A phenylalanine, set in a loop just beyond a beta strand, is the landmark of this site on bacterial AMP nucleosidase. Our starting partner for it is a minibinder of 87 residues. Every structure and binding effect described here is inferred by computation, and none has been measured.

Target sequence: MAFLKESDAVVLFPGGFGTLDEAMETLTLVQTGKRNPLPIILVDEPGGTYWSKWIRFINEELLEHSYIGKSDLNLFECADSVDDAVNRICRFYYRYHSLRYIGEKLVIRLASSLDGENIRKLKNTYNDILLPQGDIYLSGPLPEEIEEPEISHLPRLIIDFNRIDSGRLRNFIDEINHDYPTLTSCGHL

Starting binder: MRRPRRRPTPAEAERYMAELREVLRAGAESATAEPVLNERGEPFQVVPVMDPYAIDPDDPEALLGAVKRFVALAFERGLDPVMLFKR

Backbone model:
Amino acid sequence: MAFLKESDAVVLFPGGFGTLDEAMETLTLVQTGKRNPLPIILVDEPGGTYWSKWIRFINEELLEHSYIGKSDLNLFECADSVDDAVNRICRFYYRYHSLRYIGEKLVIRLASSLDGENIRKLKNTYNDILLPQGDIYLSGPLPEEIEEPEISHLPRLIIDFNRIDSGRLRNFIDEINHDYPTLTSCGHL
Amino acid sequence: MRRPRRRPTPAEAERYMAELREVLRAGAESATAEPVLNERGEPFQVVPVMDPYAIDPDDPEALLGAVKRFVALAFERGLDPVMLFKR
């Protein structure tokens, strides 16, 4: 659906084919890199089995038969409530702002910078997502970003990303947000 | 625990969308909600769109409460909610 391409997060509840179509379309777009990573959050009623049955099908038929990789399961998440879902969205956007590609570089815009220890840990943990001899480093805005003046003040994290594993990229983004303070999250705290 | 559901008629749909939009406006003035229609023009999904930065850190329950009421009401009216956030 066209409105999914412009959203920054999606929360799905039990529903009919339209709900499942939304889930699968969004997952496919993120998996293939045609859509930037975003929170895709599944919320069931208390004691409900709708999403657990859907996830069981994915594990037993898609993952076990290698139609998807293990890291593709990182592209969505289950939340216990609407409150939990909103907290997860706030976490995703705590430090991570946005990304775009410029040439062979993945350019992540950050709401606040990372220190040298953070960068070292990211390099050690995520070397597998880099091009050969690729790096991860901090930068200011690149010249190609001149048309986005409203975010020109944000620091950038530049990644020589190999574009192979969107699920690992999602883990990388989650690590950027590692210091999210639950007590100061969106609106509920 | 799913209850049997039926889709709203066109007359019900107009009333239900007004109810759903009002619930959102009470907790998130800038939030919108649009239906997804079948080929007969009947809604089967409702899509609220919210700004995550509109959550007031001093009163988070205003938005969160509105969202919870919206979701519950949508299910009662036979509509499938799909929540979107847009900055």

That landmark, target Phe13, meets binder Val71, Phe75, Pro81 and Met83. The binder's third strand pairs with the backbone of target Asp8, Ala9 and Val11, while its second helix lies across target Val82, Asp83 and Val86. Each mutant is built from and compared with the reference, meaning the best design so far.

Carrying p.Leu64Ala, the binder is predicted to bind less well than the reference. Leu64, on the second helix, rests against target Asp83 and Val86, whereas alanine only grazes Val82 and Asp83. Binder Phe75 also loses contact with target Phe13. A methyl group probably cannot fill the space between these helices, so we keep leucine.

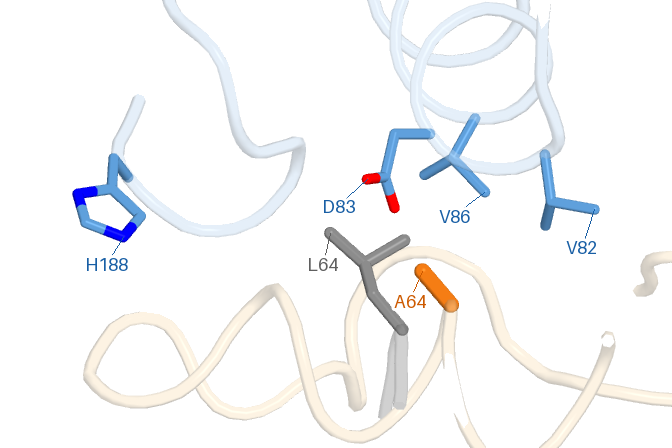
The p.Leu64Ala swap near target Val82, Asp83 and Val86, with the old side chain gray, the new one orange and target residues blue. In every panel, a dashed line is a polar contact in that particular model; a bond that most other predictions lack is treated as absent in the text.

The mutant combining p.Arg2Met, p.Leu64Ala and p.Asp80Lys shows greatly reduced predicted binding. In the reference's loops, Arg2 touches target Pro14, and Asp80 meets target Gly15 and hydrogen-bonds to the Gly16 backbone. The mutant cannot be placed reliably on the target, so its contacts are unknown and we cannot divide the blame among the swaps.

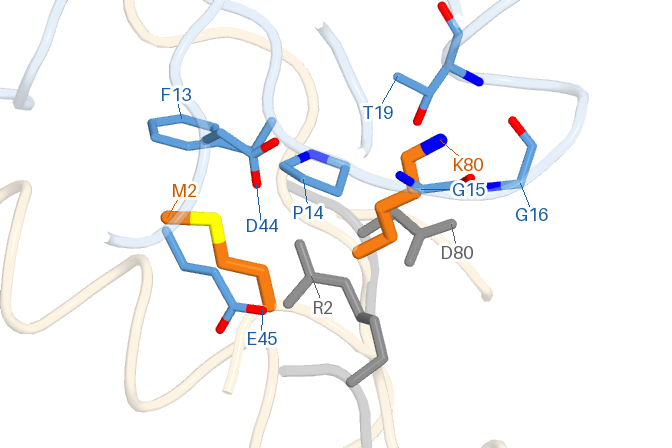
The p.Arg2Met and p.Asp80Lys swaps, laid onto the reference pose near target Pro14, Gly15 and Gly16.

Against the reference, p.Arg87Gly likely loses on modelled binding, and by a wide margin. The binder's terminal arginine forms a salt bridge with target Asp8, leans on Tyr93 and hydrogen-bonds to the His97 backbone. Glycine retains only a backbone hydrogen bond to Asp8, suggesting that the long, charged side chain anchors this end of the binder.

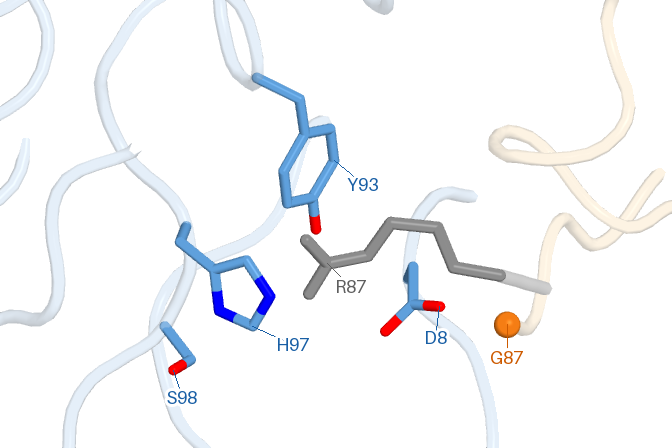
The p.Arg87Gly swap beside target Asp8, Tyr93 and His97.

With p.Pro57Leu, the binder's predicted affinity falls sharply. This loop proline brushes target Gly187, and leucine brushes His188 instead. Elsewhere, binder Met1 and Gln45 lose their respective contacts with target Glu45 and Gly18. The local contacts explain little, though proline's rigid ring may help shape the loop.

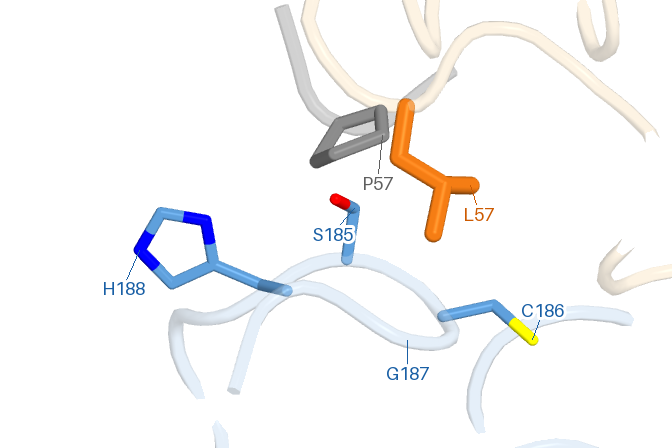
The p.Pro57Leu swap near target Gly187 and His188.

As for p.Pro52Met, the binder ends up binding better in the prediction. Pro52, in a loop, hardly reaches target Cys186, but methionine settles against target Ile89 and Tyr93. Its flexible, nonpolar chain plausibly covers a hydrophobic patch beyond proline's reach. Binder Leu84 also gains contact with target Leu4, although binder Met1 loses its hydrogen bond to target Glu45. This mutant becomes the reference.

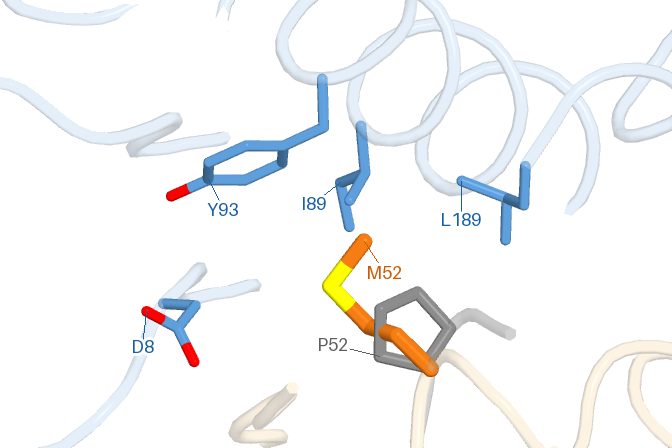
The p.Pro52Met swap beside target Ile89 and Tyr93.

Here p.Gln45Arg lowers computed binding steeply. Gln45, on the binder's second strand, lies against target Gly18. Arginine keeps that contact and adds a hydrogen bond to the Gly18 backbone, while binder Lys86 gains target Glu6 and binder Leu84 loses target Leu4. These contacts do not explain so large a drop, a reminder that an extra hydrogen bond guarantees nothing.

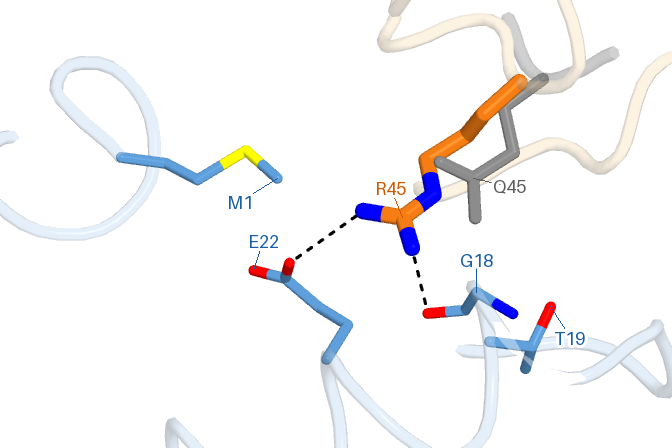
The p.Gln45Arg swap near target Gly18, Thr19 and Glu22.

Carrying p.Ser30Gly, the binder improves on the reference in predicted binding. Neither residue at this loop position makes lasting contact with the target. Elsewhere, binder Pro60 gains target Ser185 and binder Leu64 gains target Val82, while binder Leu84 loses target Leu4. The benefit is presumably indirect, perhaps arising from glycine's greater backbone freedom. We carry Gly30 forward alongside Met52.

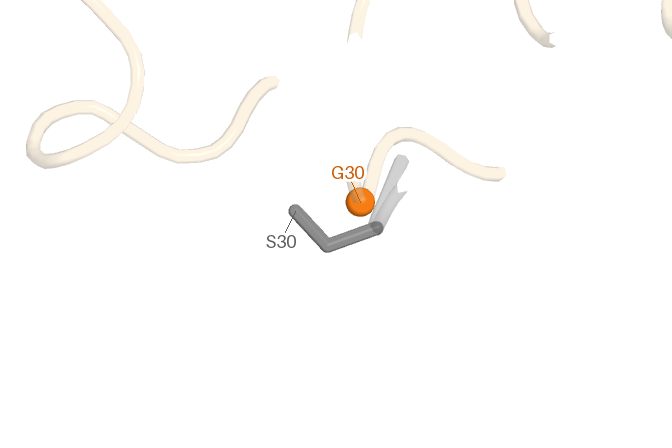
The p.Ser30Gly swap, with no target residue close enough to draw.

The p.Phe44Tyr mutant shows essentially unchanged predicted binding. Either ring, on the binder's second strand, only skims target Gly18, so the added hydroxyl appears to have little to do. The reference stands.

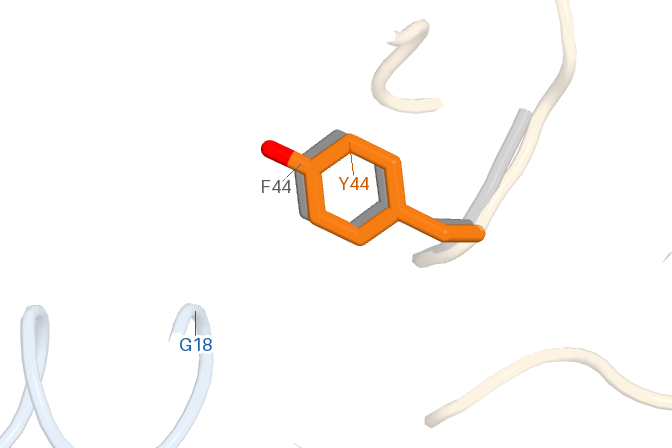
The p.Phe44Tyr swap near target Gly18.

Against the reference, p.Met83Leu likely ties on modelled binding. Both residues join the binder's third strand to target Val11 through a backbone hydrogen bond, which needs no particular side chain. Leucine adds packing against target Val11 and Phe13 without evident benefit, and methionine stays.

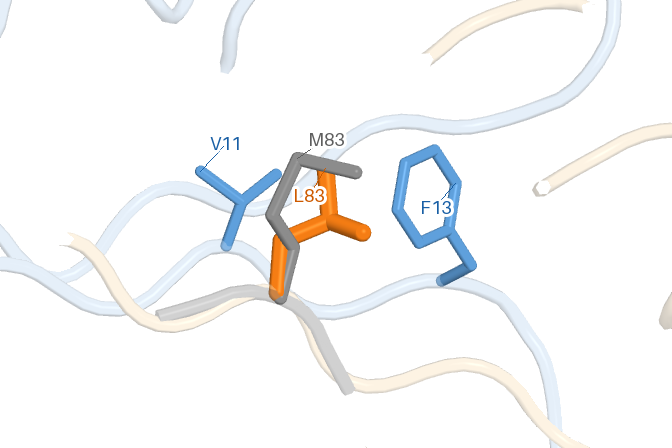
The p.Met83Leu swap beside target Val11 and Phe13.

With p.Arg25Glu, expected affinity falls a long way. Neither side chain, on the binder's first helix, steadily touches the target. Yet binder Gln45 loses its contacts with target Gly18 and Glu22, and binder Glu61 comes near the similarly charged target Asp83. Reversing the charge may disturb the binder's fold or its overall electrostatics, but the cause is uncertain.

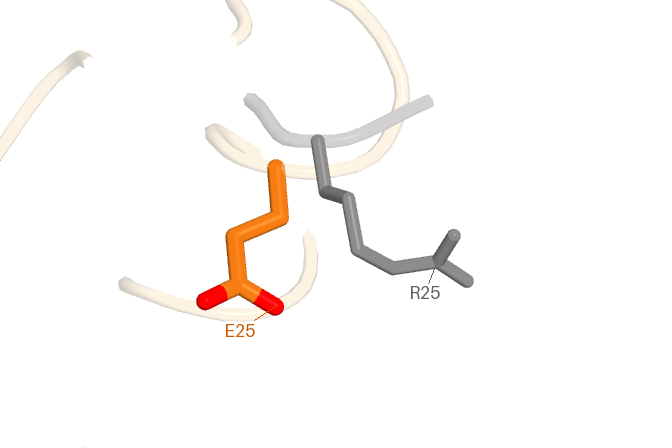
The p.Arg25Glu swap, with no target residue within drawing range.

As for p.Leu84Val, the binder is predicted to bind about as well as before. On the third strand, leucine touches target Phe3, Ser7 and Val10, and the shorter valine gives up Val10. The pose shifts, bringing binder Met52 and Tyr53 onto target Cys186 while binder Gln45 leaves target Gly18 and Glu22. Gains and losses may cancel, and we keep leucine.

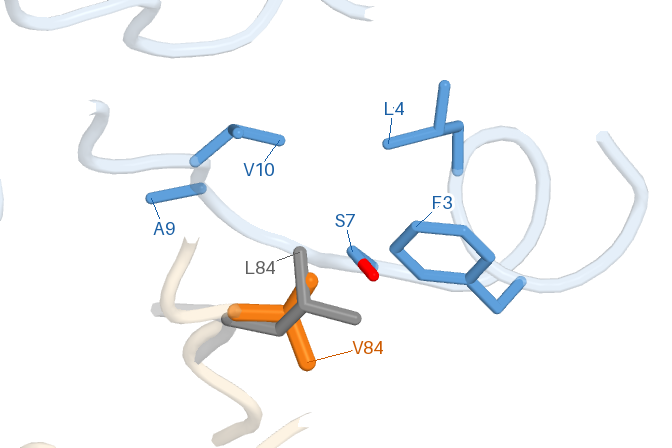
The p.Leu84Val swap among target Phe3, Ser7 and Val10.

Here p.Glu22Asp, p.Phe75Tyr and p.Met83Leu together keep computed binding steady. Binder position 22, on the first helix, has no lasting target contact either way. On the second helix, Tyr75 still meets target Phe13 and trades packing against Pro14 for a hydrogen bond to its backbone. Leu83 again touches target Val11 and Phe13. None of these swaps is adopted here.

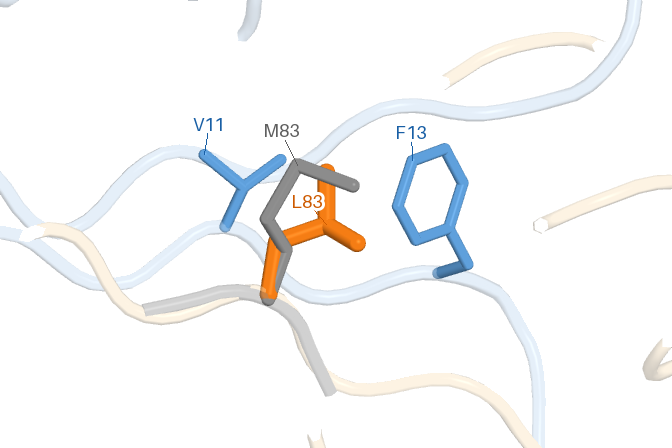
The p.Met83Leu swap of this combination, beside target Val11 and Phe13.

Carrying p.Asp80Asn, p.Lys86Arg and p.Arg87Lys, the binder is severely impaired in predicted binding. Asn80 exchanges the hydrogen bond to target Gly16 for bonds to Pro14 and Thr19, and binder position 86 remains marginal. Lys87 preserves most of arginine's contacts but lacks the salt bridge to target Asp8. That loss echoes p.Arg87Gly, although the swap at position 80 could matter too.

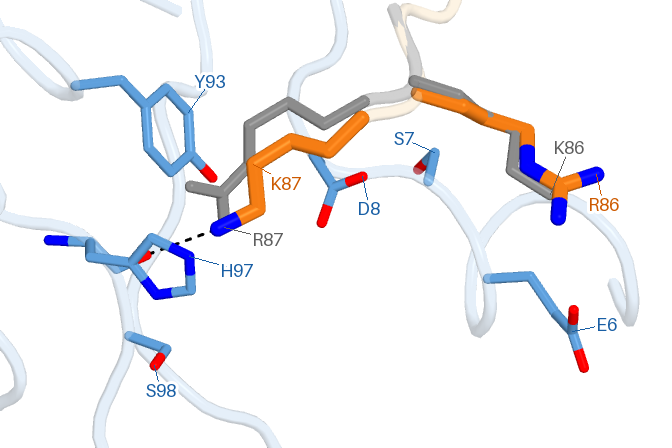
The p.Arg87Lys and p.Lys86Arg swaps near target Glu6, Asp8, Tyr93 and His97.

The p.Pro81Ile mutant shows little change in predicted binding. Both loop residues offer a nonpolar surface to target Phe13, which may be all this position requires. Binder Met83 gains packing against target Val11, binder Gln45 loses target Gly18 and Glu22, and the reference is retained.

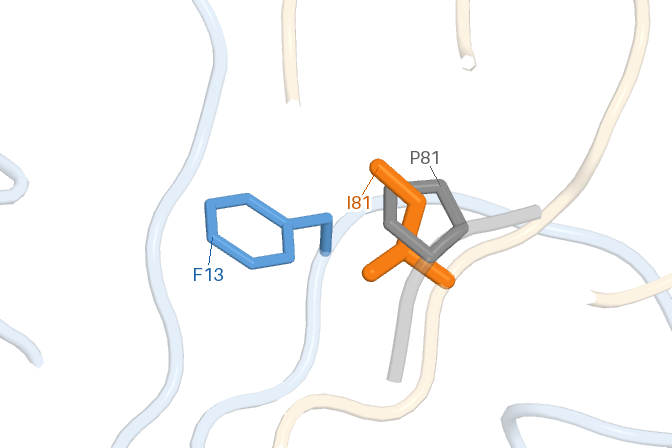
The p.Pro81Ile swap beside target Phe13.

Against the reference, the combination of p.Phe44Tyr, p.Val67Ile and p.Phe75Tyr likely wins on modelled binding. Tyr44 has no stable target contact. Ile67, on the second helix, meets target Val82 as valine does, and Tyr75 replaces packing against target Phe13 and Pro14 with a hydrogen bond to the Pro14 backbone. Both tyrosines appear in earlier ties, so a snugger fit by the larger isoleucine is plausible, but no mutant isolates it. All three swaps are kept.

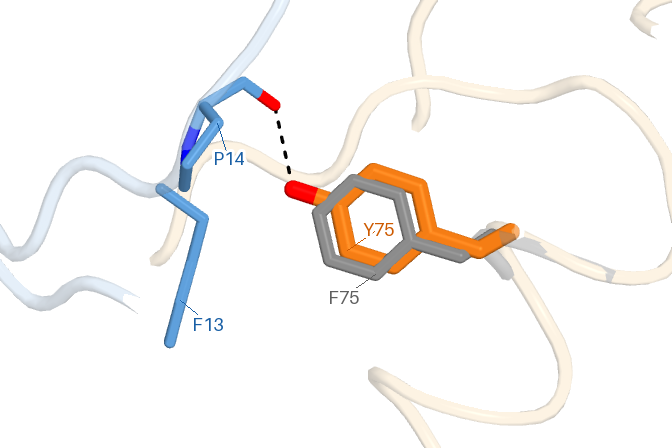
The p.Phe75Tyr swap beside target Phe13 and Pro14.

With p.Leu37Ala, p.Lys68Arg and p.Met83Leu, predicted affinity falls. Binder position 37, on the first strand, has no steady target contact before or after. Lys68, on the second helix, presses against target Val82 and forms a salt bridge with Asp83, whereas arginine merely grazes Val82. Leu83 keeps its backbone bond but favors target Val11 over Phe13. Since p.Met83Leu alone is neutral in an earlier reference, the lost salt bridge or a loosened fold around Ala37 seems the likelier cause.

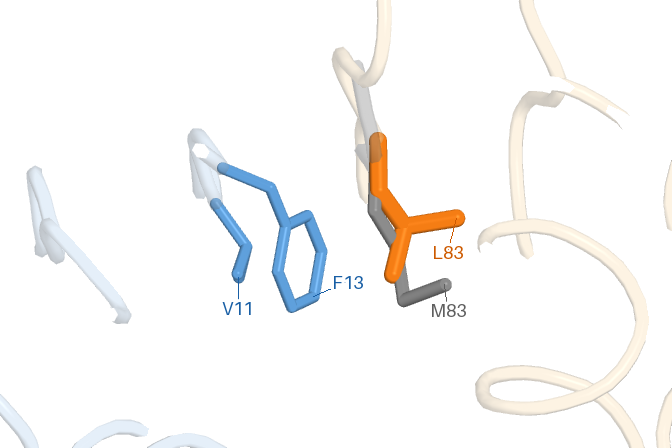
The p.Met83Leu swap of this mutant, near target Val11 and Phe13.

The best design overall therefore carries p.Ser30Gly, p.Phe44Tyr, p.Pro52Met, p.Val67Ile and p.Phe75Tyr. It is predicted to bind far better than the start, and its interface is modelled with confidence.

Final binder: MRRPRRRPTPAEAERYMAELREVLRAGAEGATAEPVLNERGEPYQVVPVMDMYAIDPDDPEALLGAIKRFVALAYERGLDPVMLFKR

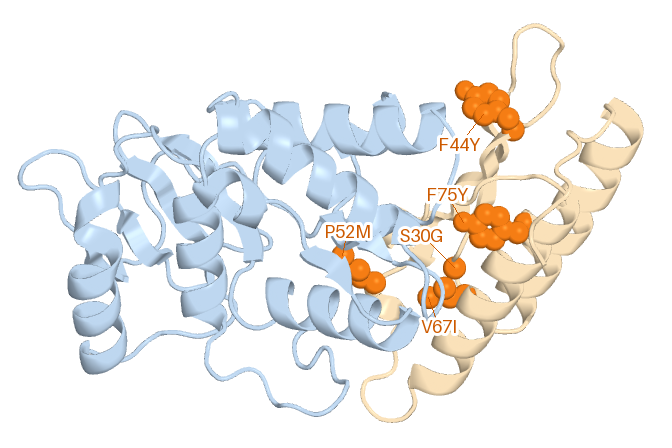
The final complex, with the target pale blue, the binder pale orange and side chains that differ from the start as orange spheres.

For this target, the predictions favor a binder strand that pairs through positions 83 and 85 with target Asp8, Ala9 and Val11, followed by Arg87 to reach target Asp8, Tyr93 and His97. They favor substantial nonpolar side chains against the target's helix: Met52 at Ile89 and Tyr93, and Leu64 and Ile67 around Val82 and Val86. Around target Phe13, binder positions 81 and 83 tolerate the hydrophobic alternatives tried, and position 75 accepts tyrosine. Lys68 and Asp80 seem worth preserving in the binder for their polar contacts, though that evidence comes from combined swaps.

The predictions argue against trimming binder Leu64 or Arg87, replacing Gln45 with arginine, or replacing Pro57 with leucine. Away from the interface, they favor glycine at binder position 30 and warn against reversing the charge of Arg25.